Interviewer: A methionine on one of the target's helices sits amid the site. The target is a HicB family protein from Actinomycetota: MKTYQASVERDGKFWLIHIPGIGVTQARHLRELDEMARDLVVAMTGETPDSFSLEVTTRLPEEVQEHLRKAAQLRAESSRTQSEAAAEIRIAARQLVDAGLPLRDVGKLLGVSYQRAHQLAS

The starting binder is a nanobody: QVQLQESGGGSVQAGGSLTLSCAASGYIFSSSSMGWFRQAPGKENEGVAAINSSGSGITYADSVKGRFTISRDNAKDTVYLRMNSLKPEDTAIYYCASLVRDRDTGKRKLYWGQGTQVTVSS

Computed backbone of the complex, before any changes:
């Protein structure tokens, strides 16, 4: 099954749809993109609408793209640092238990509930 | 009942001009993309030009760029192909096609006209 690439960008009141090797069309709303792109491919190639796939990429202004990239970076850093912190707390909890501390004392020292201290030392 | 009727074909000498018309009926013309295709003897059907529903998105095959012009008149439910600087290799049966949405199912189906012969002699 052939796959066509469609790139989409804002152009005034419309979304401009470009399919390399096929042509261009437009849509008024994002929800129309697949339909309008399929219409273009069918009109230019004669293929049936269900005989091919589309991959649609929307191009955003560079400034917007940069903000989205930075947000994704920050989200990934947050996830990584949370995982590292959780790993260090588990090590600390296990060392305190191995030193003979009761779990209630371990919870107090780590700033977590008794149940959480139990989970961390398990 | 969707119907597409081509007209305006004929014989012309190389360098000449013809304008094809395609009259549409039986559906909402202004909501559908239109295309022109051609089939030369012994060759596969090829897309020639396409125009989106509003008339703002237009595409041509490389072999006809600068010589052919597609346009549409939504008030007359008609699409046109103006062919200038015709060459012998433009000899073909020309078909208009429309991708029409079925009101009951929402599925789109490609409808074809009967074709009109264009013959370009040296």
């Amino acid at each position: 099954m052939k796959t066509y690439q469609a790139s989409v960008e804002r152009d005034g009141k419309f979304w401009l749809i470009h399919i390399p090797g096929i042509g261009v069309t437009q849509a008024r709303h994002l929800r129309e993109l697949d339909e309008m792109a399929r219409d273009l491919v069918v009109a230019m190639t004669g293929e049936t609408p269900d005989s091919f796939s589309l991959e649609v990429t929307t191009r955003l202004p560079e400034e917007v793209q940069e903000h989205l990239r930075k947000a994704a970076q920050l989200r990934a850093e947050s996830s990584r640092t949370q995982s590292e912190a959780a790993a260090e707390i588990r090590i600390a909890a296990r060392q305190l238990v191995d030193a003979g501390l009761p779990l209630r004392d371990v919870g107090k020292l780590l700033g977590v509930s008794y149940q959480r201290a139990h989970q961390l030392a398990s | 009942q969707v119907q597409l009727q081509e007209s305006g074909g004929g014989s012309v000498q190389a360098g000449g001009s013809l304008t094809l018309s395609c009259a549409a009926s039986g559906y909402i013309f202004s909501s559908s993309s239109m295309g022109w295709f051609r089939q030369a003897p012994g060759k596969e059907n090829e897309g020639v030009a396409a125009i989106n529903s509003s008339g703002s998105g237009i595409t041509y095959a490389d072999s006809v760029k600068g010589r052919f012009t597609i346009s549409r008149d939504n008030a007359k439910d008609t699409v046109y192909l103006r062919m200038n600087s015709l060459k012998p290799e433009d000899t073909a049966i020309y078909y208009c096609a429309s991708l029409v949405r079925d009101r009951d199912t929402g599925k789109r189906k490609l409808y074809w006209g009967q074709g009109t012969q264009v013959t370009v002699s040296s």

How do they meet?

Designer: Every structure and binding effect here is computed, not measured. Numbering each chain sequentially, the target's M44 lies against the binder's framework F37 and CDR2 residues A50 and T59. CDR2 also follows a target strand, while CDR3 arginines pair with the target's acidic E35 and D39.

Interviewer: The first step is S to H at binder position 56. Would that variant be preferred?

Designer: Yes, it is predicted to bind better, and it is kept. This CDR2 serine hydrogen-bonds to target Q26, whereas histidine only grazes it, so the contacts don't explain the gain.

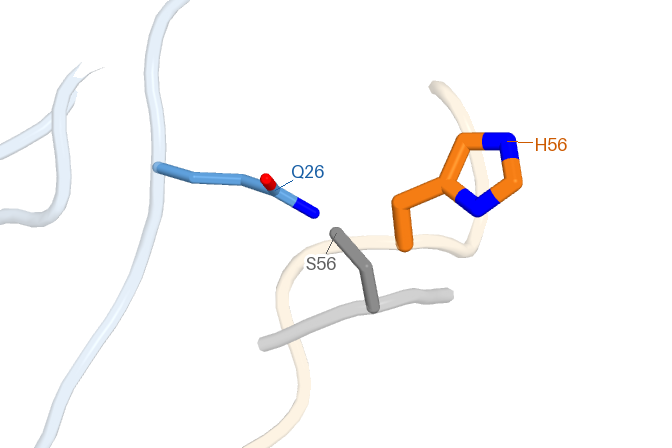
S to H at position 56 beside target Q26, with the old side chain gray, the new orange and target residues blue. Only one of the repeated predictions is pictured each time, with dashes for its possible hydrogen bonds; the text goes by what most predictions agree on, which may be fewer bonds.

Interviewer: What is the net effect of I to T at position 28 with L to V at position 99?

Designer: A predicted gain, so both carry forward. Position 28 in CDR1 makes no lasting contact either way, and the smaller CDR3 valine still rests on target D39 and V42. Binder R108 gains target P49, while binder W112 loses target G46. Neither change can take sole credit.

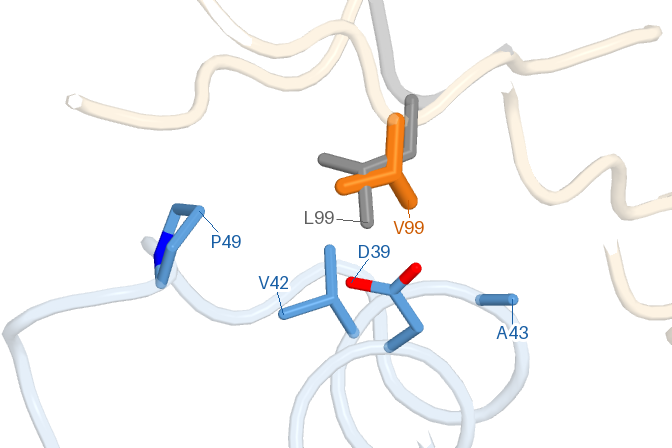
L to V at position 99, with target D39, V42, A43 and P49.

Interviewer: Do S to Q at position 33, T to D at position 59 and V to Q at position 99 strengthen the hold?

Designer: No, predicted binding gets far weaker, with no reliable placement. Binder T59 normally lies against target L40 and M44, where burying a charge may be costly, but either glutamine could also contribute.

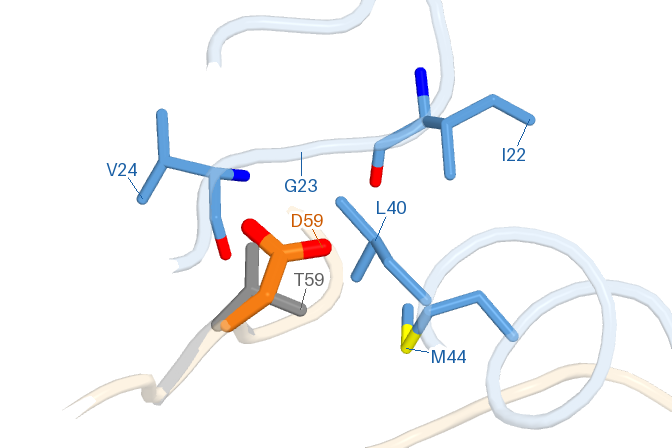
T to D at position 59, overlaid on the earlier pose, with target V24, L40 and M44.

Interviewer: Would I to V at position 58 be preferred over the best design so far?

Designer: No, neither is predicted to bind better, so isoleucine stays. Both only brush target V24 from CDR2, though binder W112 regains target G46.

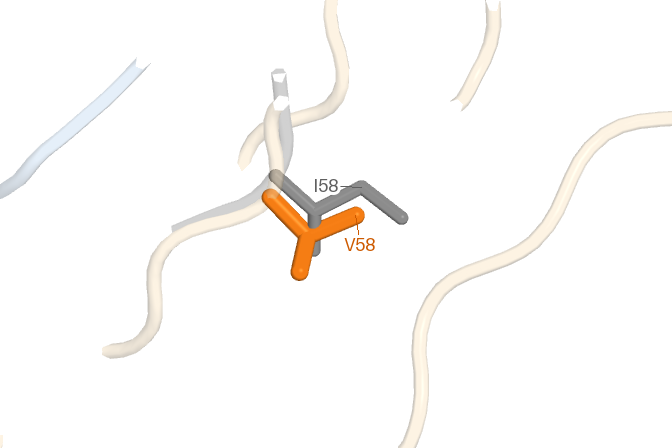
I to V at position 58, with no target residue near enough to draw.

Interviewer: What is the net effect of G to L at position 57?

Designer: A large predicted loss. This CDR2 glycine skims target T25 and Q26, and the leucine variant has no trustworthy bound arrangement. The loop, as it stands, may need glycine's small size or flexibility.

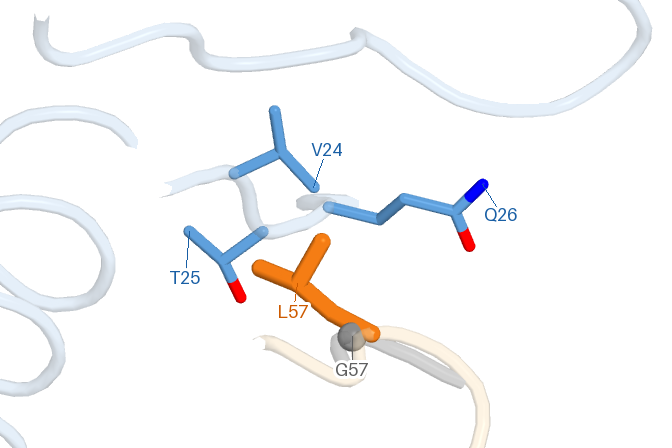
G to L at position 57, overlaid on the earlier pose, with target V24, T25 and Q26.

Interviewer: Do M to F at position 34, A to L at position 50 and T to I at position 59 tighten binding?

Designer: No, it is predicted to weaken greatly, leaving the pose uncertain. CDR1's M34 hardly reaches target A43, but binder A50 and T59 both sit against target M44. Crowding there is plausible, though no change is isolated.

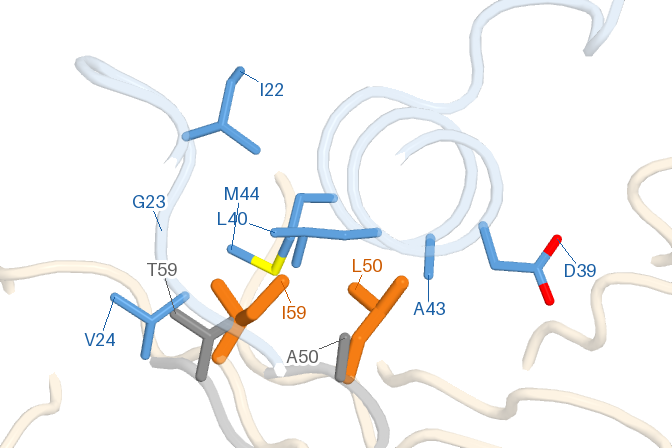
T to I at position 59 and A to L at position 50, overlaid on the earlier pose, with target L40, A43 and M44.

Interviewer: Would R to S at position 108 be preferred?

Designer: No, predicted binding is about equal, and arginine stays. Serine keeps touching target P49 but loses the salt bridges to E35 and D39. Those may be worth little, or binder R101 may compensate by settling against target E35.

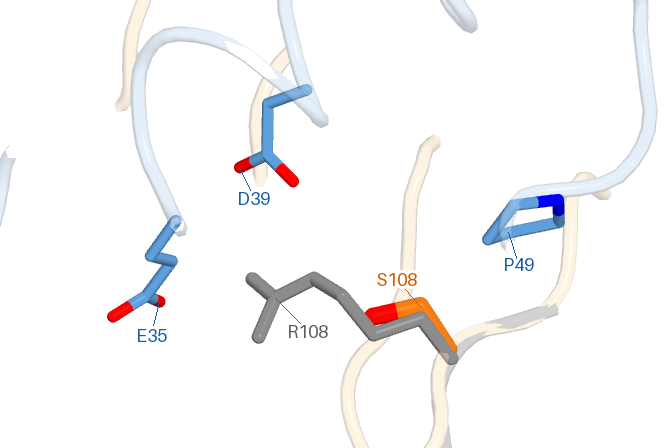
R to S at position 108, with target E35, D39 and P49.

Interviewer: What comes of I to V at position 58, T to L at position 59 and R to K at position 108?

Designer: A large net loss in predicted binding, without a dependable pose. The valine was neutral alone and position 108 tolerated serine, so suspicion falls on leucine, which may not fit threonine's niche between target V24 and M44.

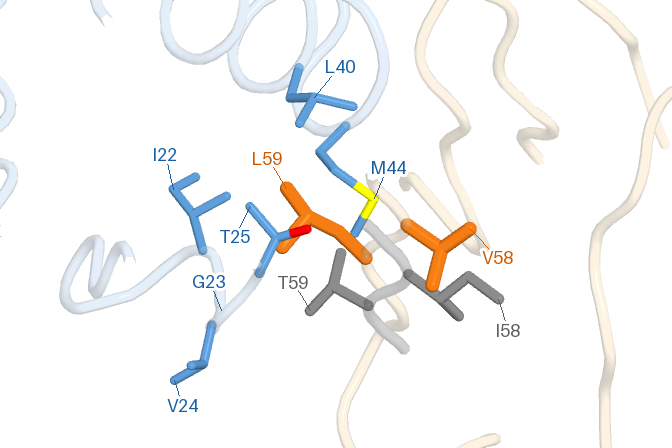
T to L at position 59 and I to V at position 58, with target V24, L40 and M44.

Interviewer: Does S to Y at position 33 strengthen the hold?

Designer: Yes, it strengthens predicted binding and is kept. This CDR1 serine reaches only target D39. Tyrosine gives up that hydrogen bond for one to target T25 and spreads across M36, D39, L40 and A43. Its ring probably covers the helix's nonpolar surface while its hydroxyl reaches the strand.

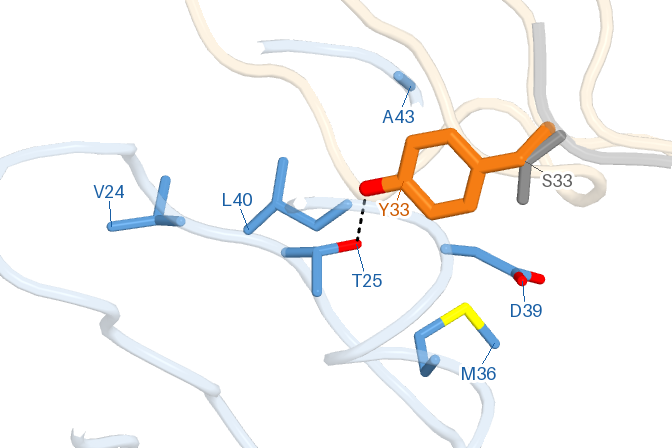
S to Y at position 33, with target T25, M36, D39, L40 and A43.

Interviewer: Would a variant with N to P at position 52, G to L at position 57 and I to T at position 58 be preferred?

Designer: Yes, it is expected to bind better, and it becomes the best design so far. Proline loses asparagine's hydrogen bonds to target T25 and Q26, but leucine now lies against both. Threonine still only grazes target V24. Leucine alone was harmful earlier, so its new CDR2 neighbors, or binder Y33, may help accommodate it.

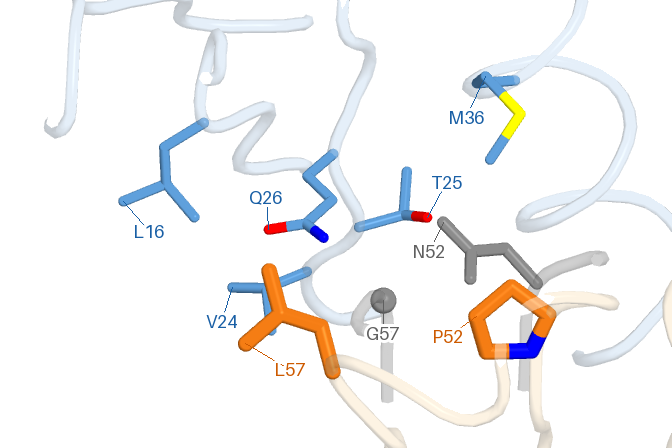
G to L at position 57 and N to P at position 52, with target T25, Q26 and M36.

Interviewer: What is the net effect of L to W at position 57 with R to E at position 108?

Designer: A predicted loss. Tryptophan adds contacts with target L16 and V24 and a hydrogen bond to Q26. Glutamate, however, forfeits the salt bridges and puts negative charge beside target D39. Repulsion may outweigh the added packing, or the ring may itself fit poorly.

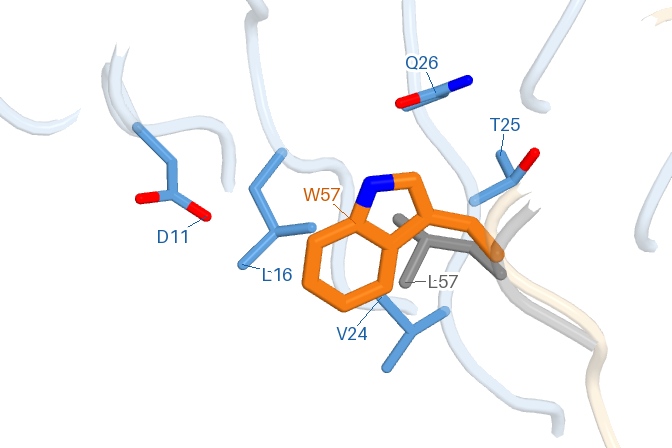
L to W at position 57, with target L16, V24, T25 and Q26.

Interviewer: Does Y to T at position 33 improve the grip?

Designer: No, modelled binding gets weaker. Threonine hydrogen-bonds to target D39, as serine did, but loses T25, M36, L40 and A43, which suggests that tyrosine's reach matters.

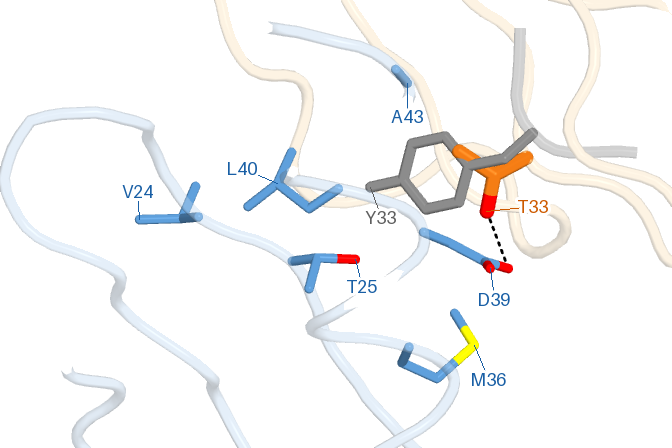
Y to T at position 33, with target T25, M36, D39 and L40.

Interviewer: Would Y to L at position 33 with L to A at position 57 be preferred?

Designer: No, the best design so far is predicted to bind better. Alanine still meets target T25 and Q26, but the new leucine keeps only D39 and L40. Binder F37 and A50 also lose target M44, so thinner coverage of the helix may be responsible.

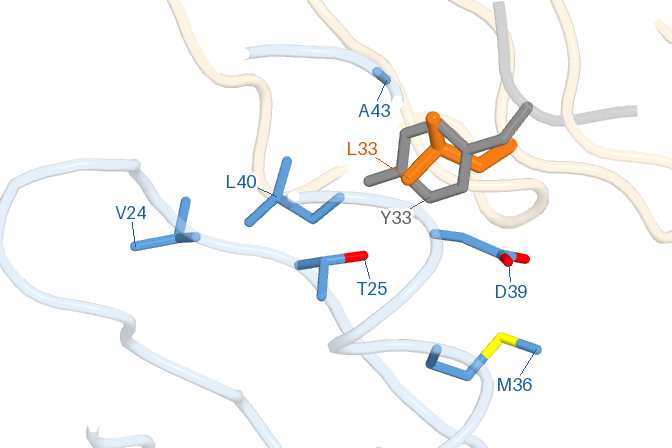
Y to L at position 33, with target T25, M36, D39 and L40.

Interviewer: What do T to S at position 58 and R to L at position 101 do overall?

Designer: No net effect is predicted, and neither is kept. Serine brushes target V24 as threonine does. CDR3's R101 only skims target E35 in this design, so leucine probably sacrifices little by losing touch.

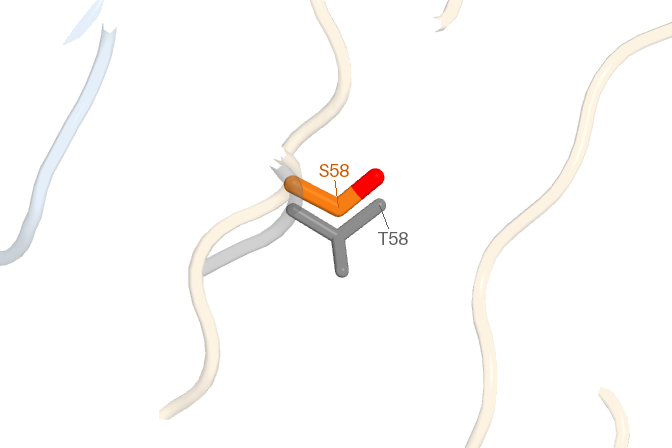
T to S at position 58, with no target residue near enough to draw.

Interviewer: Do T to N at position 59 and V to H at position 100 strengthen binding?

Designer: Yes, in the prediction, and both are kept. Asparagine preserves the hydrogen bond to target V24's backbone and the packing against G23, L40 and M44. Position 100 in CDR3 has no persistent contact before or after. Binder V99 regains target D39, but the contacts don't clearly explain the improvement.

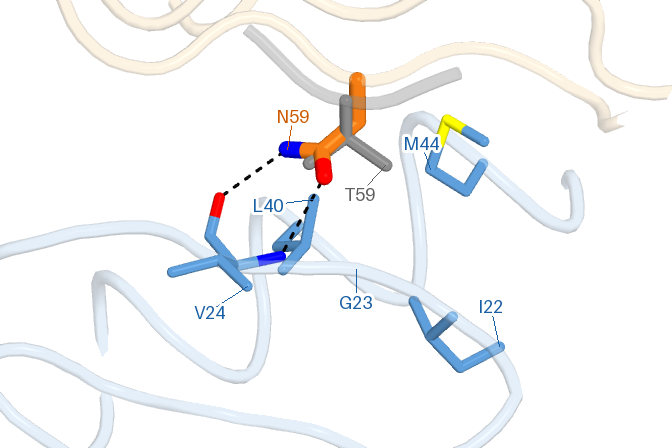
T to N at position 59, with target G23, V24, L40 and M44.

Interviewer: Would L to R at position 57, R to K at position 101 and L to F at position 110 be preferred?

Designer: No, the best design so far has better computed binding. The new arginine adds contacts, including a salt bridge to target D11, but lysine loses the one R101 now makes to target E35. Phenylalanine in CDR3 keeps target V42 and G46, while binder W112 loses that glycine. The blame can't be apportioned.

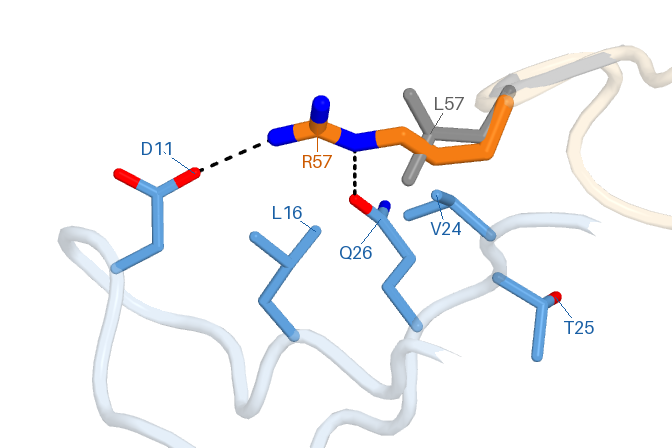
L to R at position 57, with target D11, L16 and Q26.

Interviewer: Which design is best overall?

Designer: The one carrying T28, Y33, P52, H56, L57, T58, N59, V99 and H100, predicted to bind far better than the start, with a confidently modelled interface: QVQLQESGGGSVQAGGSLTLSCAASGYTFSSSYMGWFRQAPGKENEGVAAIPSSGHLTNYADSVKGRFTISRDNAKDTVYLRMNSLKPEDTAIYYCASVHRDRDTGKRKLYWGQGTQVTVSS

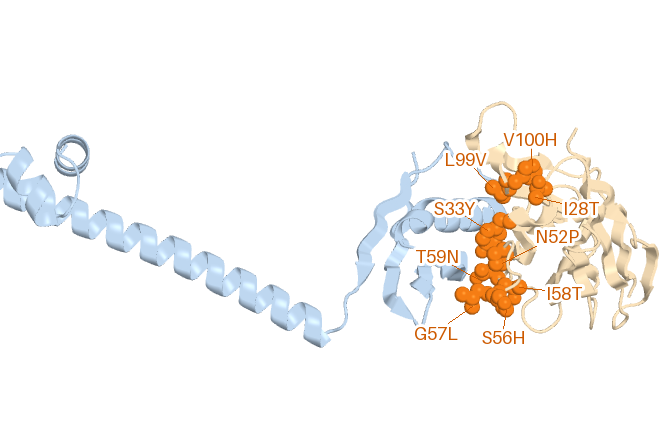
The final complex, target pale blue and binder pale orange, with side chains that differ from the start as orange spheres.

Interviewer: What does this target want from a binder?

Designer: The predictions favor tyrosine at binder position 33, spanning the target's helix and strand, and nonpolar F37, A50, V99, L110 and W112 covering target V42 through G46. Binder position 59 seems to need a compact, neutral hydrogen-bonding side chain, and leucine suits 57 only in the right surroundings. Binder arginines at 101 and 108 complement the acidic patch, though each can be replaced without clear cost in some settings.

The predictions argue against shrinking binder Y33. Less certainly, since these changes came in combinations, they disfavor aspartate, isoleucine or leucine at 59, extra bulk at 50, and negative charge at 108.